# Tuning a nanobody against a bacterial eL8/eL30/eS12/Gadd45 domain-containing ribosomal protein

Target: MSLNQKIINLLTICTRAGKTVIGFDAVCAELKLKKVFCVLLASDISPKTKKEIDFYCEKAGVNALMTPIEKEEYGKYLGKQAAVIAVCDKGFADKFRSIVSQEEILK

Starting nanobody, numbered sequentially: EVQLVESGGGLVQTGGSLRLSCTASGSLSNVLAIGWYRQVPGTQYELVAGINFNDRIKYEDSVKGRFTISRDNAKNTLYLQMNSLKPEDTGMYYCAGKFATHVKPSWGQGTQVTVSS

This is the structural model for those sequences.
């Protein structure tokens, strides 16, 4: 199963569990409330939006994970295009980090 | 990309020790997985030691008990303490890491370790 498929499969489960927040403004609000455990970033996120979300994630002590998935592809599974997706559950967040880190580095 | 720069390689006799350092241009708090690889020219890279975001460590079987991976997040530096070195440990040692901030992994330029008989 490809990296993209692993991310999307987990995201679908996470969303059905009610543990995602979609969109820059909503994600920043959740980060301020300390309810976010990681953030997924679309590969075609604008540099301005990335800089802003990186700032809020750093302040909250949360990883912003750059993924190889574009906004449009996220939209197919989320119902709307999204550059920024918050994961609001520690267990799901750990799984996302594990999936993304399982590239060739630690095979 | 995050830049990784290795240092600490050199020539050492069998039974000796070396400490490799890898300094990152980005914060190690963004590391998802990072480690040391080695290669003898003309062969494939082999993972020597790695550490993930949960601080789980993996060692190649032939180095277990002799090598220790560690990191200092304040200095953005990854270390490999290599004890009881053997001629078969000879090779080019590379630092490589997957950072949350970037899709592609980062690789250093390598540092040579040569263990003489």
């Amino acid at each position: 199963m490809s990296l993209n498929q692993k991310i999307i499969n987990l995201l679908t489960i996470c969303t059905r569990a009610g543990k995602t927040v979609i969109g820059f403004d909503a994600v920043c609000a959740e980060l301020k409330l300390k309810k976010v455990f990681c953030v997924l970033l679309a590969s075609d996120i604008s540099p301005k939006t990335k800089k802003e979300i990186d700032f809020y994630c750093e302040k909250a002590g949360v990883n912003a994970l750059m993924t190889p998935i574009e906004k449009e592809e996220y939209g197919k599974y989320l119902g709307k295009q999204a550059a920024v997706i918050a994961v609001c559950d520690k267990g799901f967040a750990d799984k996302f980090r594990s999936i993304v880190s399982q590239e060739e580095i630690l095979k | 990309e995050v830049q990784l720069v290795e240092s600490g390689g050199g020539l050492v006799q069998t039974g000796g020790s070396l400490r490799l350092s890898c300094t990152a241009s980005g914060s190690l708090s963004n590391v998802l997985a990072i480690g040391w690889y080695r290669q003898v020219p003309g062969t494939q890279y082999e993972l020597v030691a790695g550490i993930n975001f949960n601080d789980r460590i993996k060692y190649e079987d032939s180095v277990k008990g002799r090598f220790t991976i560690s990191r200092d997040n304040a200095k953005n530096t990854l270390y490999l303490q290599m004890n009881s070195l053997k001629p078969e440990d000879t090779g080019m040692y590379y630092c490589a890491g997957k950072f949350a901030t970037h899709v592609k992994p980062s690789w250093g330029q390598g540092t040579q370790v040569t263990v003489s008989s």

Every structure and outcome here is computed; none is measured.

## Step 1

Binder A33 rests against target I105 and L106, G50 grazes L106, and T101 grazes K50, A64 and M66. Are A33N, G50D and T101K predicted to disrupt association?

Yes, severely. No reliable pose emerges, perhaps because polar N33 and charged D50 suit the target's hydrophobic I105 and L106 poorly.

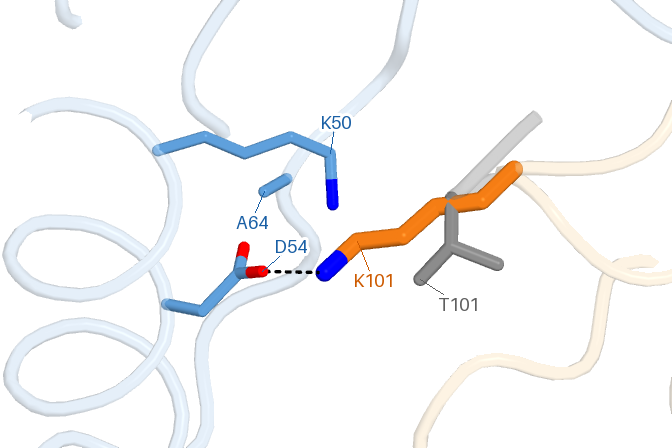
T101K near target K50, D54 and A64, with the old side chain gray, the new orange and the target blue. Dashes in these pictures mark polar contacts in a single prediction; the text counts only contacts that most of the models share.

## Step 2

Binder I34 brushes target I105 and L106, while K98 lies against V100 and S101. How do I34M and K98Y change predicted affinity?

They probably lower it. The placement becomes uncertain; a rigid ring may fit poorly where flexible lysine lay.

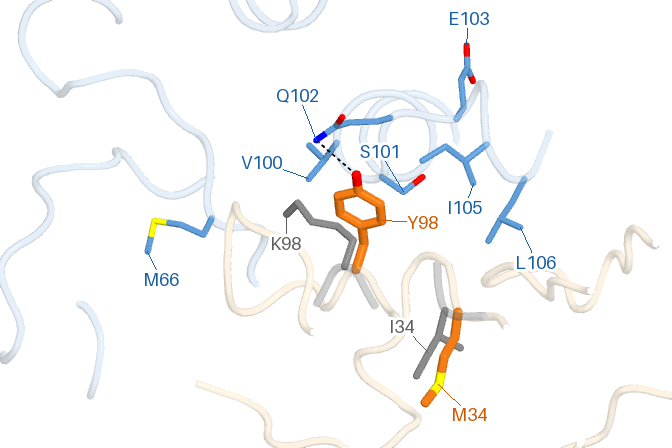
K98Y and I34M near target V100, S101, I105 and L106.

## Step 3

Binder A33 contacts target I105 and L106, A100 contacts L65 and bonds backbone to backbone with M66, and V103 covers M66, T67 and P68. What affinity change is expected from A33F, A100S and V103Y?

A large decrease. With no dependable pose, crowding by two new rings is only a guess.

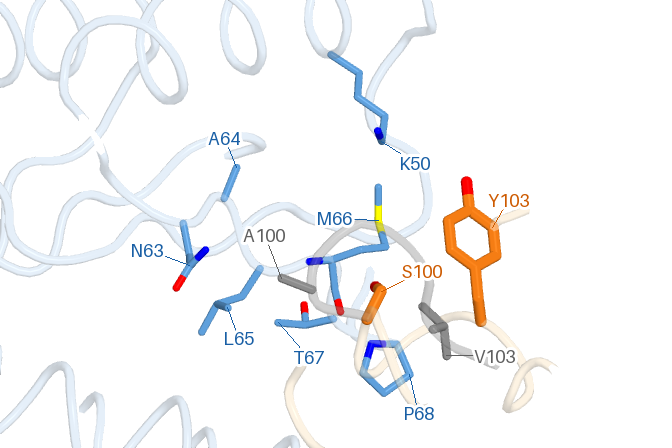
V103Y and A100S, overlaid on the earlier pose, near target L65 to P68.

## Step 4

Binder A33, and more lightly I34 and A96, meet the target's I105–L106 patch. Are A33R, I34Q and A96R predicted to strengthen or weaken binding?

To weaken it greatly. The model cannot place the binder, plausibly because two arginines bring bulk and charge to a greasy surface.

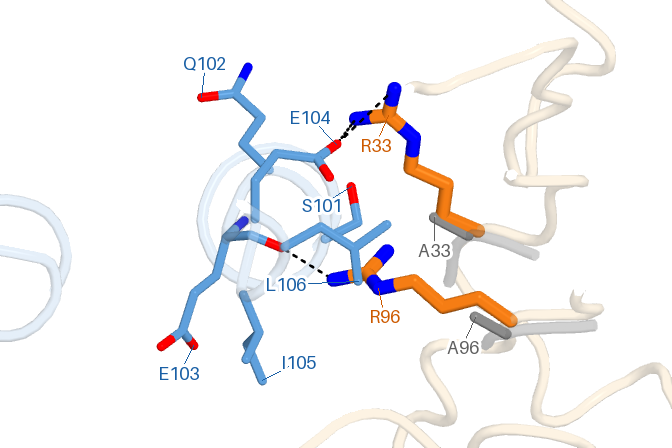
A33R and A96R near target E104, I105 and L106.

## Step 5

Binder K98 leans on target V100 and S101, and H102 skims M66. Hypothetically, would K98L and H102G make binding worse or better?

Much worse, by prediction, with no settled pose. Glycine may loosen CDR3, or lysine's reach may be missed.

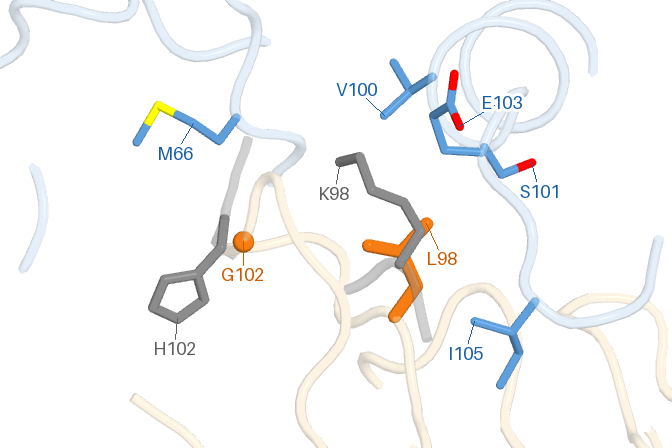
K98L and H102G near target M66, V100 and S101.

## Step 6

Binder N30 hydrogen-bonds to target N63, I51 brushes L106, and F53 lies across D94, R97 and S98. Are N30D, I51V and F53M predicted to disrupt association?

Yes, badly, leaving no trustworthy pose. Aspartate lacks asparagine's hydrogen-bond donor, and methionine lacks a flat face for the target helix; either could matter.

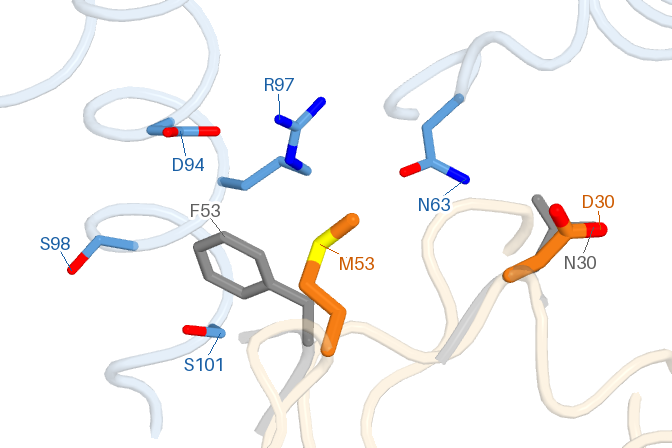
F53M and N30D, overlaid on the earlier pose, near target N63, D94 and R97.

## Step 7

Binder D55 has no lasting target contact, while V103 covers target M66, T67 and P68. How do D55G and V103L change predicted affinity?

They probably raise it, and this variant becomes the current lead. L103 touches the same three residues, and G55 stays out of steady contact. Leucine may pack more fully, or glycine may ease a CDR2 turn; the contacts do not say which.

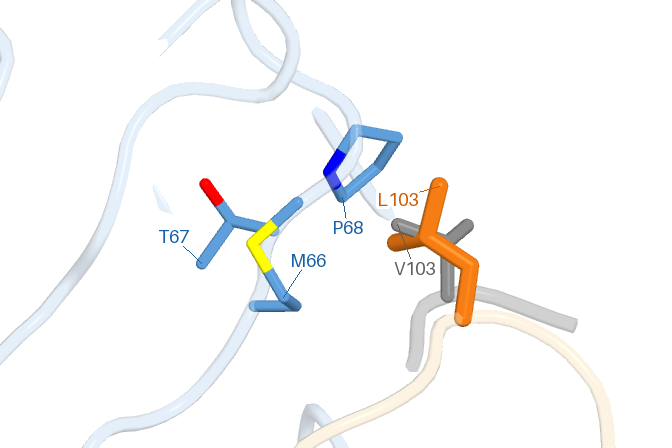
V103L near target M66, T67 and P68.

## Step 8

Binder L32 nestles among target L65, R97, V100 and S101, while N52 contacts L106 and K58 grazes it. What affinity change is expected from L32K, N52T and K58R?

A steep decrease. No convincing pose remains, possibly because lysine puts positive charge into a partly hydrophobic site beside target R97.

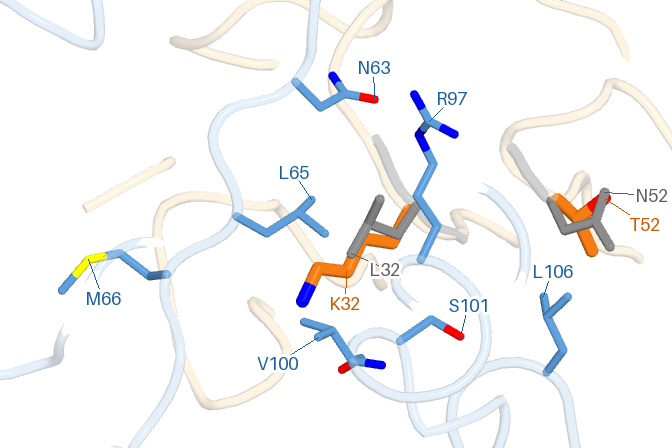
L32K and N52T, overlaid on the earlier pose, near target L65, R97 and L106.

## Step 9

Binder A33 sits on target I105 and L106, and T101 skims K50, A64 and M66. Are A33I and T101E predicted to strengthen or weaken binding?

Neither; predicted binding stays about the same, and the current lead stands. I33 touches target S101 and I105, while E101 remains peripheral. Binder Y45 and W107 replace L47 against target L106, and binder Y37 loses its hydrogen bond to the I105 backbone. Gains and losses may cancel.

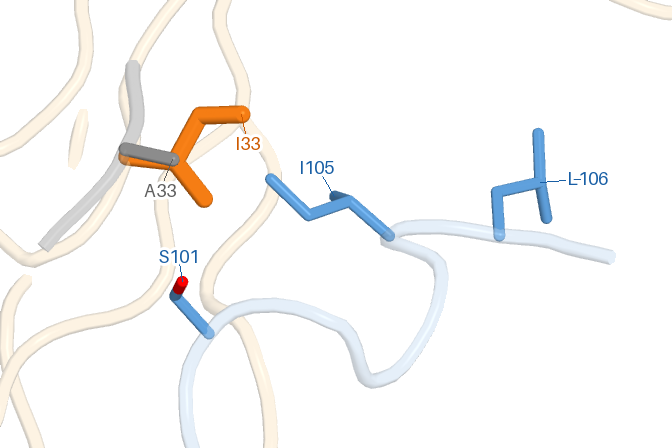
A33I near target S101, I105 and L106.

## Step 10

Binder S29 hydrogen-bonds through its backbone to target N63, A100 contacts N63 and L65 and pairs with the M66 backbone, and L103 covers M66 to P68. Hypothetically, would S29A, A100S and L103F make binding worse or better?

Better, by prediction, so all three join the current lead. The pose shifts: A29 loses steady contact, S100 hydrogen-bonds to the target's A64 backbone, and F103 settles against target D54 and E58. Binder N30 now uses its backbone to bond with target N63, and binder E1 meets target E58 despite their like charges. Binder L32 leaves target S101, and Y37 loses its bond to I105.

The new seating may explain the gain, but no single change can be credited. A100S also featured in step 3, so its partners evidently matter.

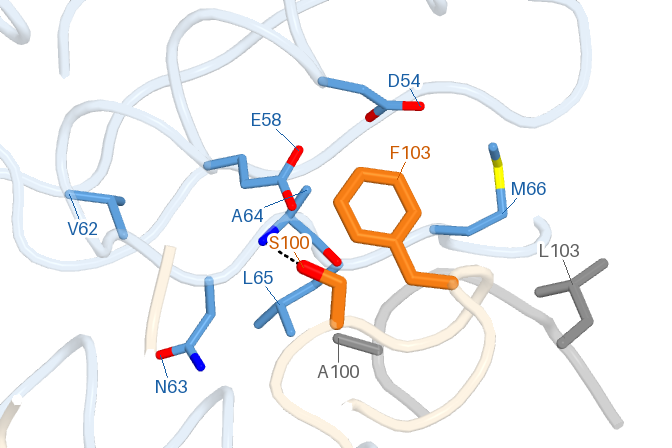
A100S and L103F near target D54, E58 and A64.

## Step 11

Binder R56 brushes target Q102, and S100 touches A64 and hydrogen-bonds to its backbone. Are R56K and S100V predicted to disrupt association?

Yes, severely, and the pose becomes unreliable. Branched valine has no hydroxyl and may sit badly against the target strand.

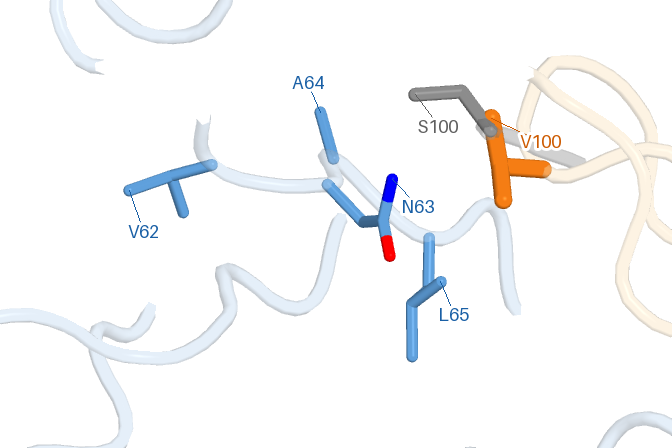
S100V near target V62 to L65.

## Step 12

Binder S100 bonds to target A64, while H102 now contacts K50, D54 and A64, hydrogen-bonding to D54. How do S100A and H102S change predicted affinity?

They probably lower it sharply. No firm pose is found. Alanine served in the earlier pose, but the shifted one may need the hydroxyl, histidine's reach, or both.

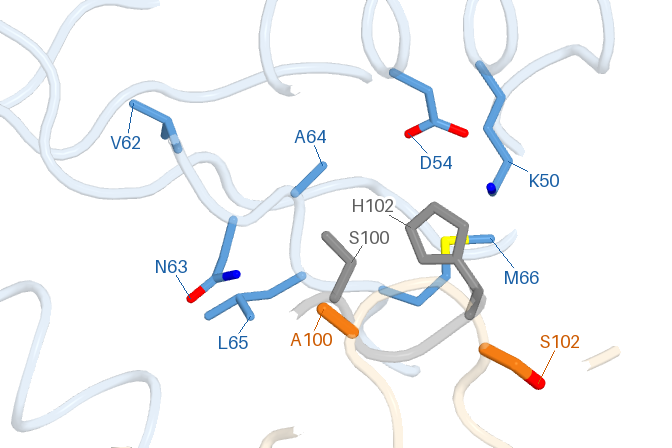
H102S and S100A near target K50, D54 and A64.

## Step 13

Binder L32 contacts target L65, R97 and I105, F53 covers D94, R97 and S98, and F99's backbone bonds to N63. What affinity change is expected from L32Y, F53L and F99S?

A large decrease, without a credible pose. Tyrosine may overfill leucine's site, while the other changes remove rings that could support the loops.

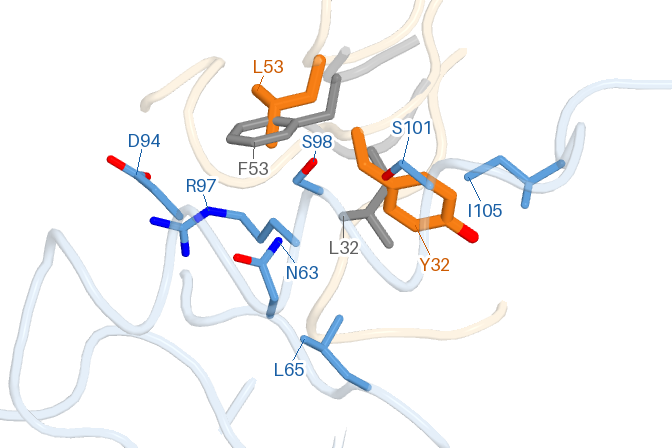
L32Y and F53L, overlaid on the earlier pose, near target L65, R97 and I105.

## Step 14

Binder L32 sits among target L65, R97 and I105, G35 grazes L106, and N52 hydrogen-bonds to the S101 backbone. Are L32W, G35R and N52T predicted to strengthen or weaken binding?

To weaken it greatly. The binder cannot be placed with confidence; tryptophan and arginine may be too large, and threonine too short.

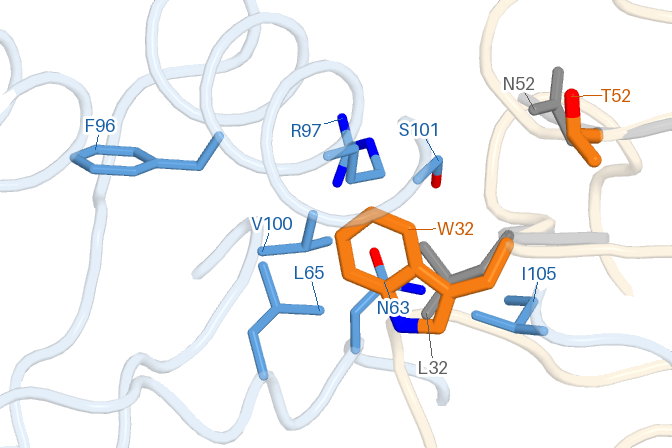
L32W and N52T, overlaid on the earlier pose, near target L65, R97 and S101.

## Step 15

Binder A33 meets target I105 and L106, F53 lies over D94, R97 and S98, and F99's backbone bonds to N63. Hypothetically, would A33L, F53L and F99W make binding worse or better?

Far worse, by prediction, with no clear pose. Since isoleucine was tolerated at 33 in the earlier pose, size there is a doubtful explanation. Losing the F53 ring is a recurring suspect.

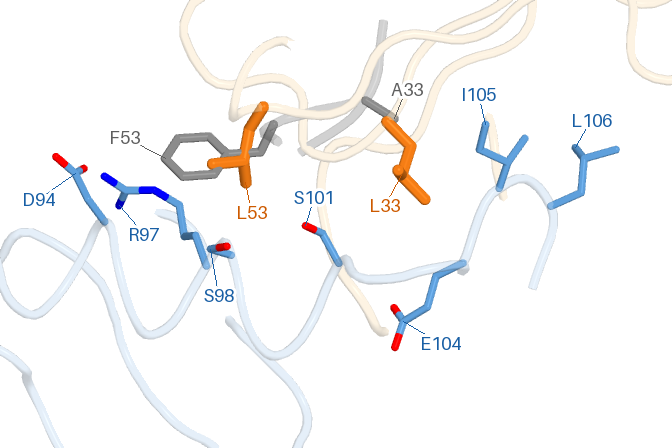
F53L and A33L near target R97, S98, I105 and L106.

## Step 16

Binder I34 skims target L106. T101 now hydrogen-bonds to the A64 and M66 backbones and touches L65 and V100, while H102 bonds to D54. Are I34T, T101D and H102N predicted to disrupt association?

Yes, heavily, leaving the pose unresolved. Position 101 accepted glutamate when peripheral, but in its closer seat an acid may be costly to bury.

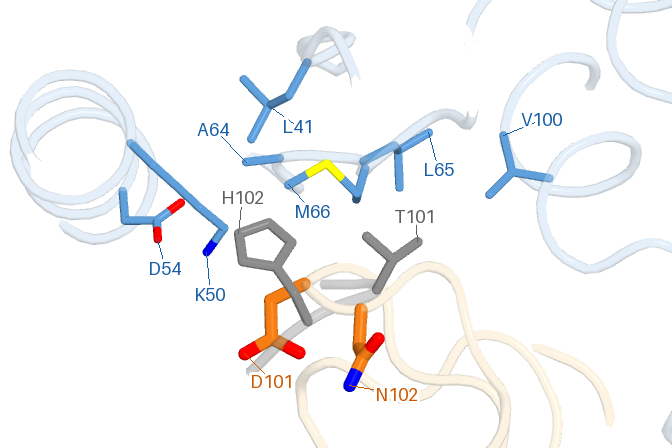
T101D and H102N near target D54, A64, L65 and M66.

## Step 17

Binder N54 hydrogen-bonds to target S98, K58 forms a salt bridge with E104, and F103 rests on D54 and E58. How do N54H, K58T and F103Y change predicted affinity?

They probably lower it steeply. No dependable pose appears. Threonine cannot make the salt bridge, and histidine may not reproduce asparagine's bonds.

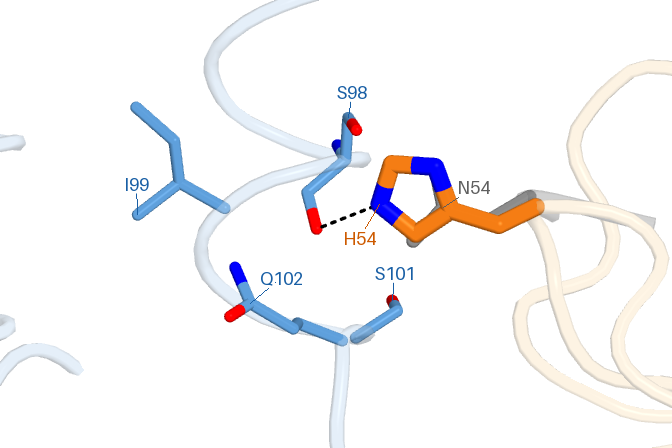
N54H near target S98, S101 and Q102.

## Step 18

Binder N30 hydrogen-bonds to target N63 and R97, N54 bonds to S98, and K58 pairs with E104. What affinity change is expected from N30D, N54S and K58R?

A large decrease, with no reliable placement. Aspartate might seem suited to target R97, and arginine keeps lysine's charge, so precise geometry may matter more than charge alone.

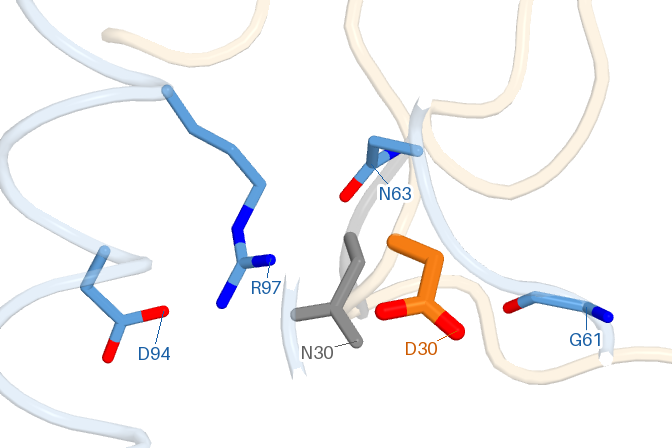
N30D, overlaid on the earlier pose, near target N63, D94 and R97.

## Step 19

Binder N30 links target N63 and R97, while L32 contacts L65, R97 and I105. Are N30Y and L32R predicted to strengthen or weaken binding?

To weaken it greatly, and the pose is again uncertain. Tyrosine may crowd the site, and arginine may repel target R97.

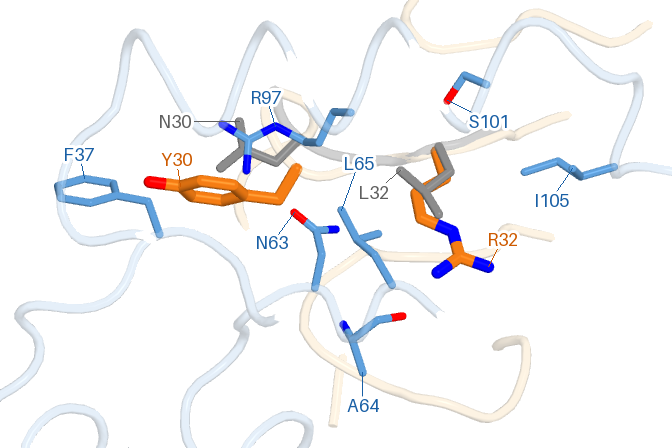
L32R and N30Y, overlaid on the earlier pose, near target N63, L65 and R97.

## What the predictions favor

The best design comes from step 10 and carries S29A, D55G, A100S and V103F. Its predicted binding is far better than the start's, with moderate confidence in the interface.

Final nanobody: EVQLVESGGGLVQTGGSLRLSCTASGSLANVLAIGWYRQVPGTQYELVAGINFNGRIKYEDSVKGRFTISRDNAKNTLYLQMNSLKPEDTGMYYCAGKFSTHFKPSWGQGTQVTVSS

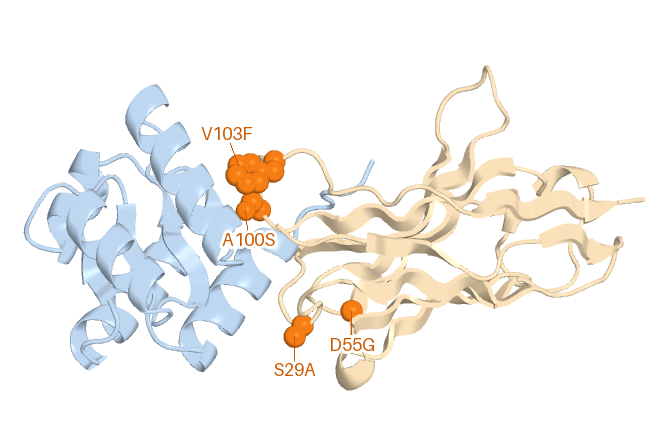
The final complex, target pale blue and binder pale orange, with changed side chains as orange spheres.

The predictions favor a CDR3 that hydrogen-bonds along target N63 to M66, using the F99 backbone and small, hydroxyl-bearing S100 and T101. Binder H102 bonds to target D54, and F103 lays a ring against D54 and E58.

The target's L65, I105 and L106 suit modest aliphatic side chains, supplied by binder L32 and A33. Target D94 to S101 takes the flat ring of binder F53 and the amides of N30, N52 and N54, while target E104 pairs with binder K58.

Because every change comes with others, these preferences are inferences. The predictions argue against charged or aromatic residues at binder 32 and 33, removing the ring at 53, shrinking 102, and disturbing the hydrogen-bonding asparagines.